Mutating a nanobody against a RelE/ParE family toxin

The nanobody covered a surface of a type II toxin-antitoxin RelE/ParE family toxin from Haliscomenobacteraceae made of an N-terminal strand, a neighbouring acidic loop and a largely hydrophobic patch between the strand and nearby helices. All structures here were computed, and each binding outcome is a prediction from a modelled interface, not a measurement.

Target sequence: MPTRHILITPAAQAGLTQARDYLNERRDGLGDEFINDFLDVVNPLLSFPDLYPPVRGKIRRGIVNRFRYIFTYIVQDDAIVIARVIHGRTNTEYY

Starting nanobody: QVQLQESGGGLVQAGGSLRLSCAASGQTSSIGLMGWFRQAPGKEREFVALILLRSGSTYYADSVQGRFTISRDNAETTVYLQMNSLKPEDTAVYYCAALRRGGIAYLDNYDYWGQGTQVTVSS

This is the structural model for those sequences.
């Protein structure tokens, strides 16, 4: 069976970095906990690419529940592409 | 085991071009994607570009979008980075990296790395 990668686009990486830095300013290590939670939430996509619901066209949305961040992704033949990572309260267009 | 060897670095004037190469050898059938990173003195290593070896899809850092092009040689596991319109801030050691199929391409969490090639852009 061909396996996929999880790719984190530059836009999603910027969102992850912004979230990590913001959370670390609130409490030492909190941003690192967020990154670990995000990786735990996306890792199952390697086995179950359709795990999280679609929101528009090919775009699907998952949630990093503890931190109320959302991410969007697209499933491609050889990759699961994480397109955006944003705080749930700041983008109502992704529901 | 995979080994990566970069070549093509050097000194170039601002506005100029360079082409970097990265040849992979060893168990290359296990590699699913390859990419380029760079590290300037005193800074963290940063993502530049990546290419998925099966589909050929490419992704770029915002700072290089439109100026750099990653490509590959289908006959061998070799990737190239064409760098145009070079700026002094592009000065860094450039590293080739590879990730096995089924990996997560997050930051510099890649399985294999080259030794790096110096790119210096003078004004």
């Amino acid at each position: 069976m061909p396996t996929r990668h999880i790719l984190i686009t530059p836009a999603a990486q910027a969102g992850l970095t912004q979230a990590r830095d913001y959370l670390n300013e609130r409490r030492d290590g909190l941003g690192d906990e967020f990154i670990n939670d995000f990786l735990d939430v996306v890792n199952p996509l390697l086995s179950f690419p359709d795990l999280y619901p679609p929101v528009r066209g090919k775009i699907r949305r998952g949630i990093v529940n503890r931190f109320r961040y959302i991410f969007t992704y697209i499933v491609q033949d050889d990759a699961i592409v994480i397109a955006r990572v944003i705080h749930g309260r700041t983008n109502t267009e992704y529901y | 085991q995979v080994q990566l060897q970069e070549s093509g670095g050097g000194l170039v004037q601002a506005g100029g071009s360079l082409r970097l190469s990265c040849a992979a050898s060893g168990q290359t059938s296990s590699i699913g994607l390859m990419g380029w990173f760079r590290q300037a003195p005193g800074k963290e290593r940063e993502f530049v570009a990546l290419i998925l070896l099966r589909s050929g899809s490419t992704y770029y850092a915002d700072s290089v979008q439109g100026r750099f092009t990653i490509s590959r040689d289908n006959a061998e596991t070799t990737v190239y980075l064409q760098m145009n319109s070079l700026k002094p801030e592009d000065t860094a050691v450039y590293y080739c990296a590879a990730l096995r199929r089924g990996g997560i391409a997050y930051l510099d969490n890649y399985d294999y790395w080259g030794q790096g090639t110096q790119v210096t852009v003078s004004s």

At the start, the binder's CDR3 ran along the strand, hydrogen bonding backbone to backbone with target Arg4 and Ile6, while CDR2 reached target Leu7, Asp77 and Asp78. Every mutation below was made in the binder, on the best design so far, called the working design.

The first mutant changed Arg100 to Lys and Arg101 to Lys in CDR3. In predicted binding, it was an improvement over the start. Lys100 kept the backbone hydrogen bond to target His5, while Lys101 only grazed target Thr3 and His5, where arginine had rested against the histidine. Binder Arg54 gained a salt bridge to target Asp77, which may have helped, since the local contacts showed no gain. Both lysines were carried forward.

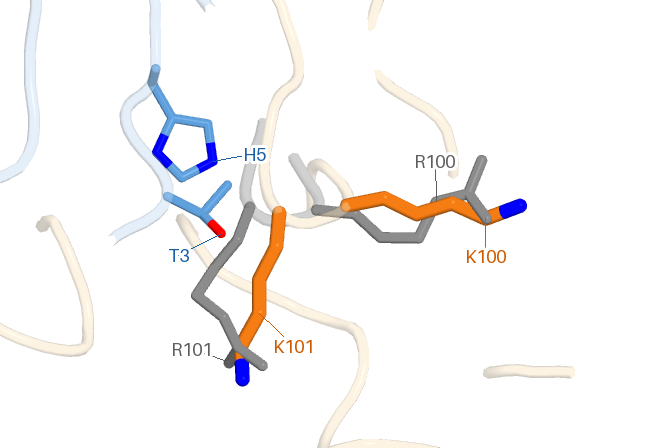
Arg100 to Lys and Arg101 to Lys beside target Thr3 and His5, with old side chains gray, new ones orange and target residues blue. Throughout, dashed lines are the polar contacts of just the one model drawn; the discussion ignores those that don't recur across predictions.

The predicted effect of Ser55 to Tyr, Lys100 to Thr and Ala105 to Leu was severely detrimental. Ser55 in CDR2 had hydrogen bonded to target Asp78, and the backbones of Lys100 and Ala105 to target His5 and Ile6. The mutant could not be placed reliably. Added bulk may have disturbed these bonds, but no single mutation could be blamed.

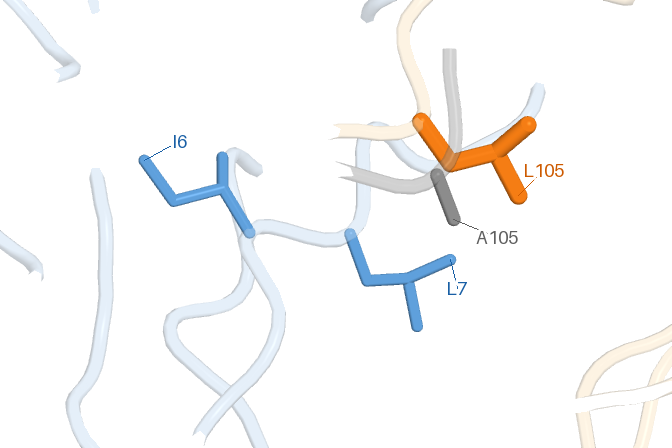
Ala105 to Leu beside target Ile6 and Leu7.

After Leu52 to Tyr in CDR2, the modelled interface was plausibly far less stable. Leucine had nestled against target His5, Leu7 and Asp78, and tyrosine gave no trustworthy complex. The site probably lacked room for a long, rigid ring.

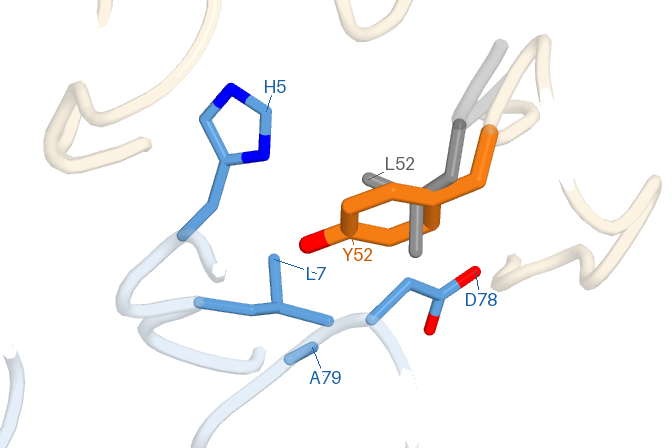
Leu52 to Tyr among target His5, Leu7, Asp78 and Ala79.

With Ser55 to Gln, Tyr59 to Phe and Gly102 to Ser, predicted binding weakened sharply. Tyr59 in CDR2 had leaned on target Leu7 and hydrogen bonded to target Gln76, while Gly102 in CDR3 had skimmed the start of the strand. Glutamine may have been too long to repeat serine's bonds to target Asp78, but the mutant's position was too uncertain to tell.

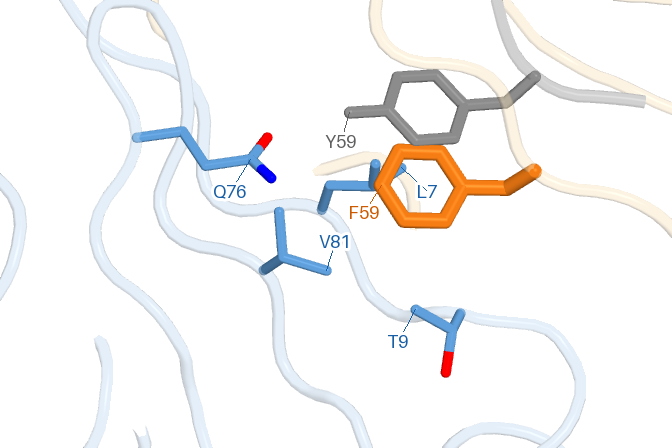
Tyr59 to Phe near target Leu7, Thr9, Gln76 and Val81.

Introducing Tyr59 to Phe, Gly103 to Ser and Tyr106 to Ile gave much looser predicted binding. In CDR3, Gly103 had paired with the backbone of target Ile6, and Tyr106 had covered target Ile8, Leu16, Ile35 and Leu39. No dependable arrangement emerged. Crowding at the strand and loss of the ring were both possible causes.

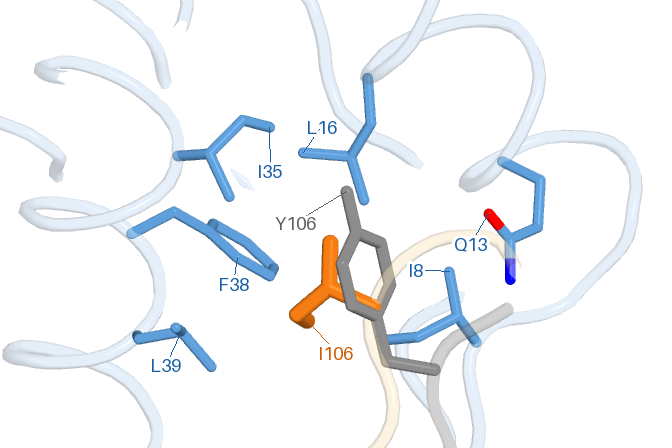
Tyr106 to Ile among target Ile8, Leu16, Ile35 and Leu39.

In predicted binding, Lys100 to Arg with Tyr106 to Trp was a large step backward from the working design. The model did not settle on a complex, leaving the fate of the bond to target His5 and of the hydrophobic contacts unknown. Arg100 had been accommodated at the start, so suspicion fell more on the bulky tryptophan, though this pair did not isolate it.

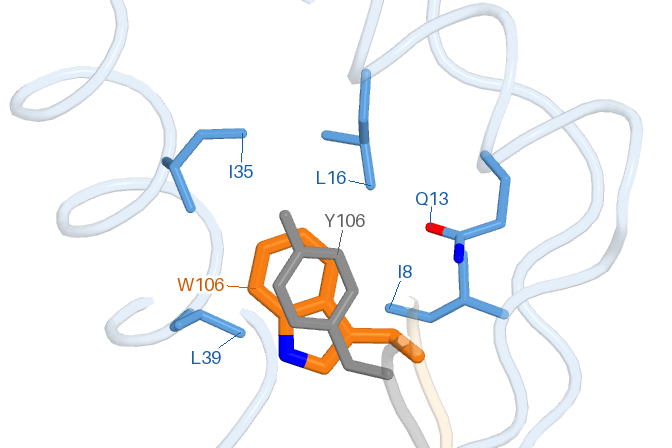
Tyr106 to Trp near target Ile8, Gln13, Leu16, Ile35 and Leu39.

The computed effect of Leu99 to Pro in CDR3 was strongly detrimental. Leucine had lain against target His5, and the mutant found no convincing fit. Proline restricts the backbone and lacks an amide hydrogen, so it may have bent the loop away from the strand.

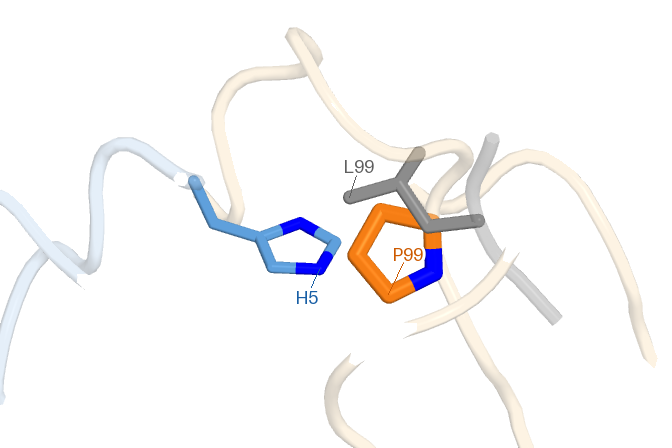
Leu99 to Pro beside target His5.

After Tyr59 to Asp, the modelled interface was plausibly more stable. Tyrosine's contacts with target Leu7 and Gln76 disappeared, and aspartate made no lasting ones. The contacts did not explain the gain, although the ring may have been an awkward fit. Asp59 joined the two lysines in the working design.

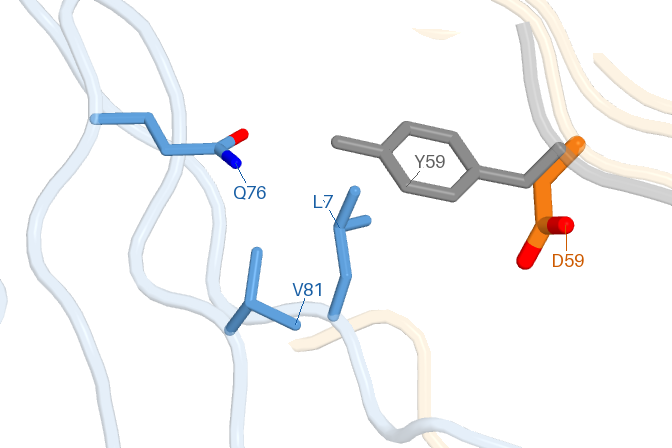
Tyr59 to Asp near target Leu7, Gln76 and Val81.

With Ala105 to Ile and Tyr106 to Val, expected binding weakened greatly. The old residues had supplied a backbone bond to target Ile6 and a ring over the hydrophobic patch, and the mutant had no reliable placement. Valine was probably too short to span the patch, and isoleucine may have crowded the strand.

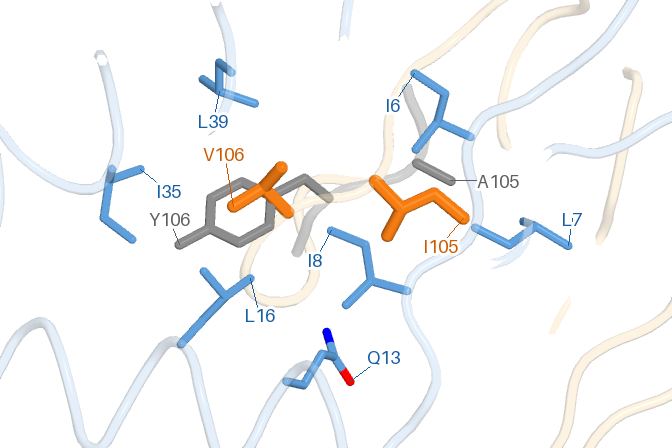
Ala105 to Ile and Tyr106 to Val near target Ile6, Leu7, Ile8, Leu16 and Ile35.

Introducing Tyr106 to Phe gave looser predicted binding. Phenylalanine still met target Ile8, Leu16 and Ile35 but lost target Leu39. Only the hydroxyl had been removed, suggesting that it extended the ring's reach or helped to seat it. Tyrosine stayed.

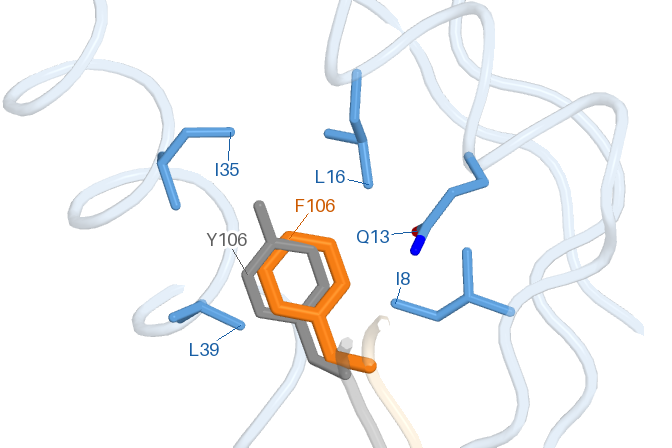
Tyr106 to Phe among target Ile8, Gln13, Leu16, Ile35 and Leu39.

In computed binding, Asp59 to Met was an improvement over the working design. Where aspartate had held no contact, methionine lay against target Leu7 and Ile8. A flexible, nonpolar chain presumably followed this part of the strand better than a short acid or a rigid ring. Binder Arg54 also traded its hydrogen bond to the backbone of target Asp77 for contact with target Asp78. Met59 was kept.

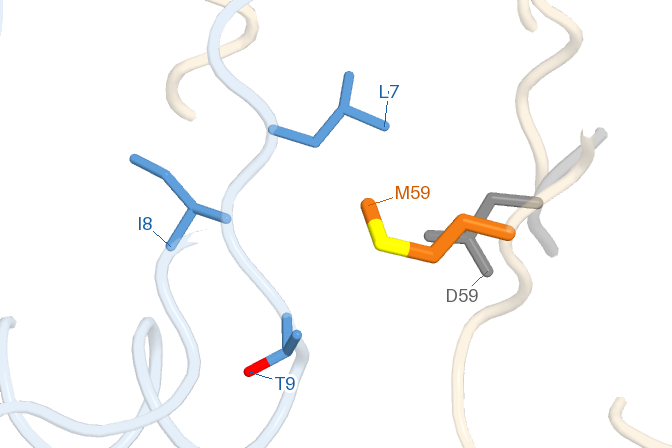
Asp59 to Met beside target Leu7, Ile8 and Thr9.

The predicted effect of Gly102 to Thr was neutral. Like glycine, threonine only brushed target Thr3, Arg4 and His5, and it lost a faint contact with target Leu46. Binder Glu44 gained a salt bridge to target Arg20, binder Gly103 a backbone bond to target Arg4, and binder Ile104 contact with target Leu39. Losses between CDR2 and target Asp77 and Asp78 may have cancelled these gains. The mutation was not kept.

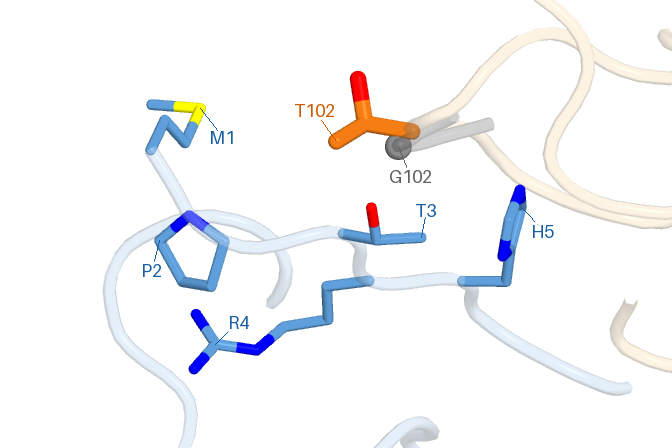
Gly102 to Thr beside target Met1 through His5.

After Met59 to Tyr, Lys100 to Gly and Asp108 to Gly, the modelled interface was plausibly much less stable. Tyr59 touched target Leu7 but not Ile8, Gly100 kept the backbone bond to target His5, and binder position 108 still had no lasting contact. Binder Leu52 lost target His5, and binder Arg54 its salt bridge. The returning ring and a CDR3 loosened by glycines could each have contributed.

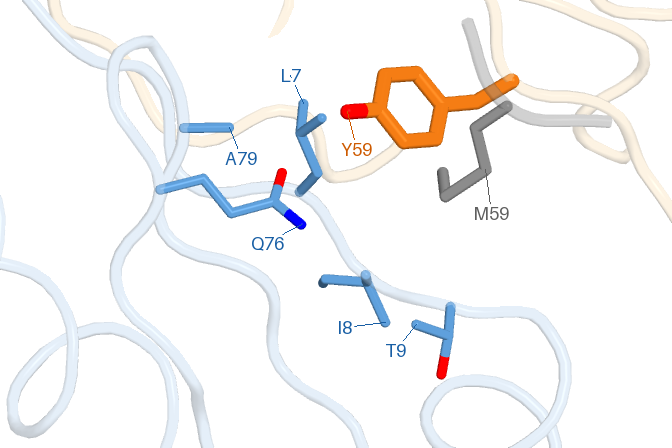
Met59 to Tyr near target Leu7, Ile8, Thr9 and Gln76.

With Gly32 to Ala, Leu50 to Met and Leu99 to Arg, predicted binding fell steeply. Gly32 in CDR1 had grazed target His5, Leu99 had pressed against it, and Leu50 in CDR2 had met target Leu7. No credible complex remained. A long, charged arginine may have suited the space beside the histidine poorly, but its effect was not isolated.

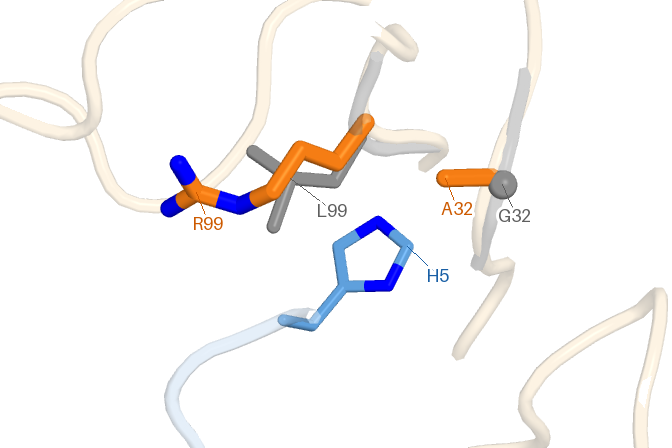
Leu99 to Arg and Gly32 to Ala beside target His5, with the mutant laid onto the working design's pose.

Introducing Tyr106 to Trp alone gave looser computed binding. Tryptophan kept all of tyrosine's hydrophobic partners and added packing and a hydrogen bond with target Gln13, but binder Leu107 lost its own contact with that glutamine. The larger ring may have gained ground at its neighbour's expense, and it was not kept.

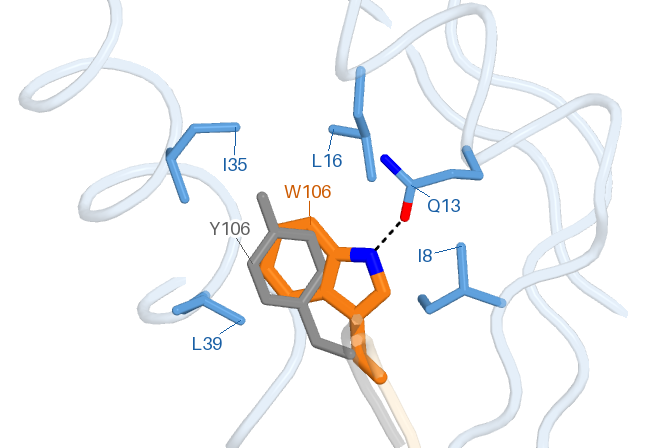
Tyr106 to Trp among target Ile8, Gln13, Leu16, Ile35 and Leu39.

In predicted binding, the combination of Leu33 to Val, Ser55 to Thr and Gly102 to Met was an improvement over the working design. Val33 in CDR1 stayed against target His5. Thr55 kept one hydrogen bond to target Asp78 and packed against it, though serine's backbone bond was gone. Met102 turned glycine's glancing contacts into packing with target Pro2, Thr3, Arg4 and Leu46. Elsewhere, binder Glu44, Ser57 and Lys101 gained polar bonds to target Arg20, Asp78 and His5, respectively, while binder Leu52 lost target His5 and binder Arg54 let go of the acidic loop. Filling the space near target Leu46 was a plausible benefit, but the credit belonged to the three mutations together, and all were kept.

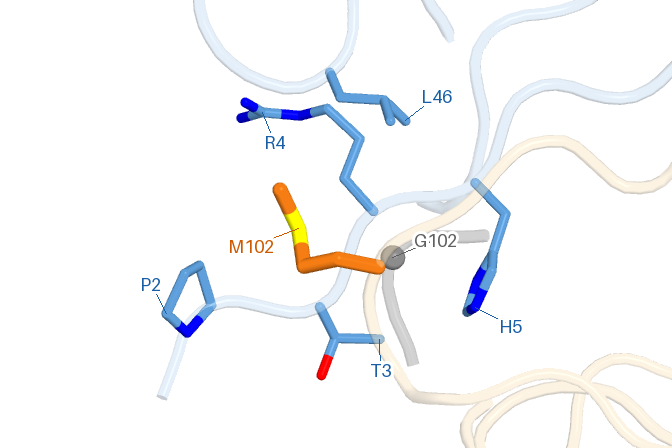
Gly102 to Met among target Pro2, Thr3, Arg4, His5 and Leu46.

This mutant was the best overall and was predicted to bind far better than the start. It carried Leu33 to Val, Ser55 to Thr, Tyr59 to Met, Arg100 to Lys, Arg101 to Lys and Gly102 to Met.

Final nanobody: QVQLQESGGGLVQAGGSLRLSCAASGQTSSIGVMGWFRQAPGKEREFVALILLRTGSTMYADSVQGRFTISRDNAETTVYLQMNSLKPEDTAVYYCAALKKMGIAYLDNYDYWGQGTQVTVSS

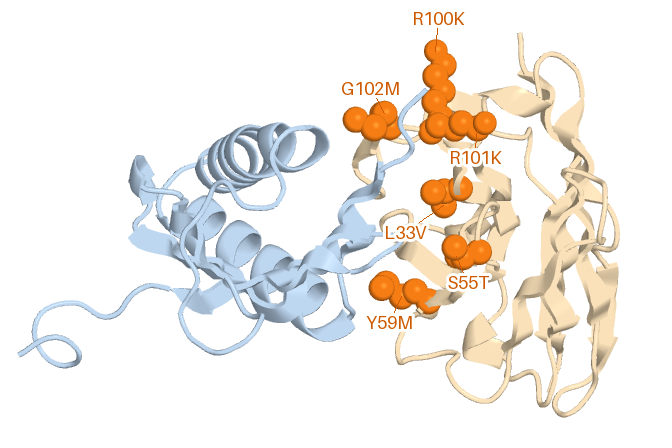
The final complex, with the target pale blue, the binder pale orange and side chains that differ from the start as orange spheres.

Against this target, the predictions favored a CDR3 backbone paired with target Arg4 and Ile6 through binder Lys101, Gly103 and Ala105. They preferred tyrosine at binder position 106 to phenylalanine or tryptophan for covering target Ile8, Leu16, Ile35 and Leu39. They favored aliphatic side chains at binder positions 33, 50, 52 and 99 around target His5 and Leu7, and a flexible methionine at 59. As parts of combinations, they also favored lysines at 100 and 101, methionine at 102 and a small hydroxyl side chain at 55 facing target Asp78. The clearest things to avoid in the binder were tyrosine at 52 and proline at 99. Larger residues at 103 and 105, long ones at 55, small branched ones at 106 and extra CDR3 glycines also looked unfavorable, though these were tried only alongside other mutations.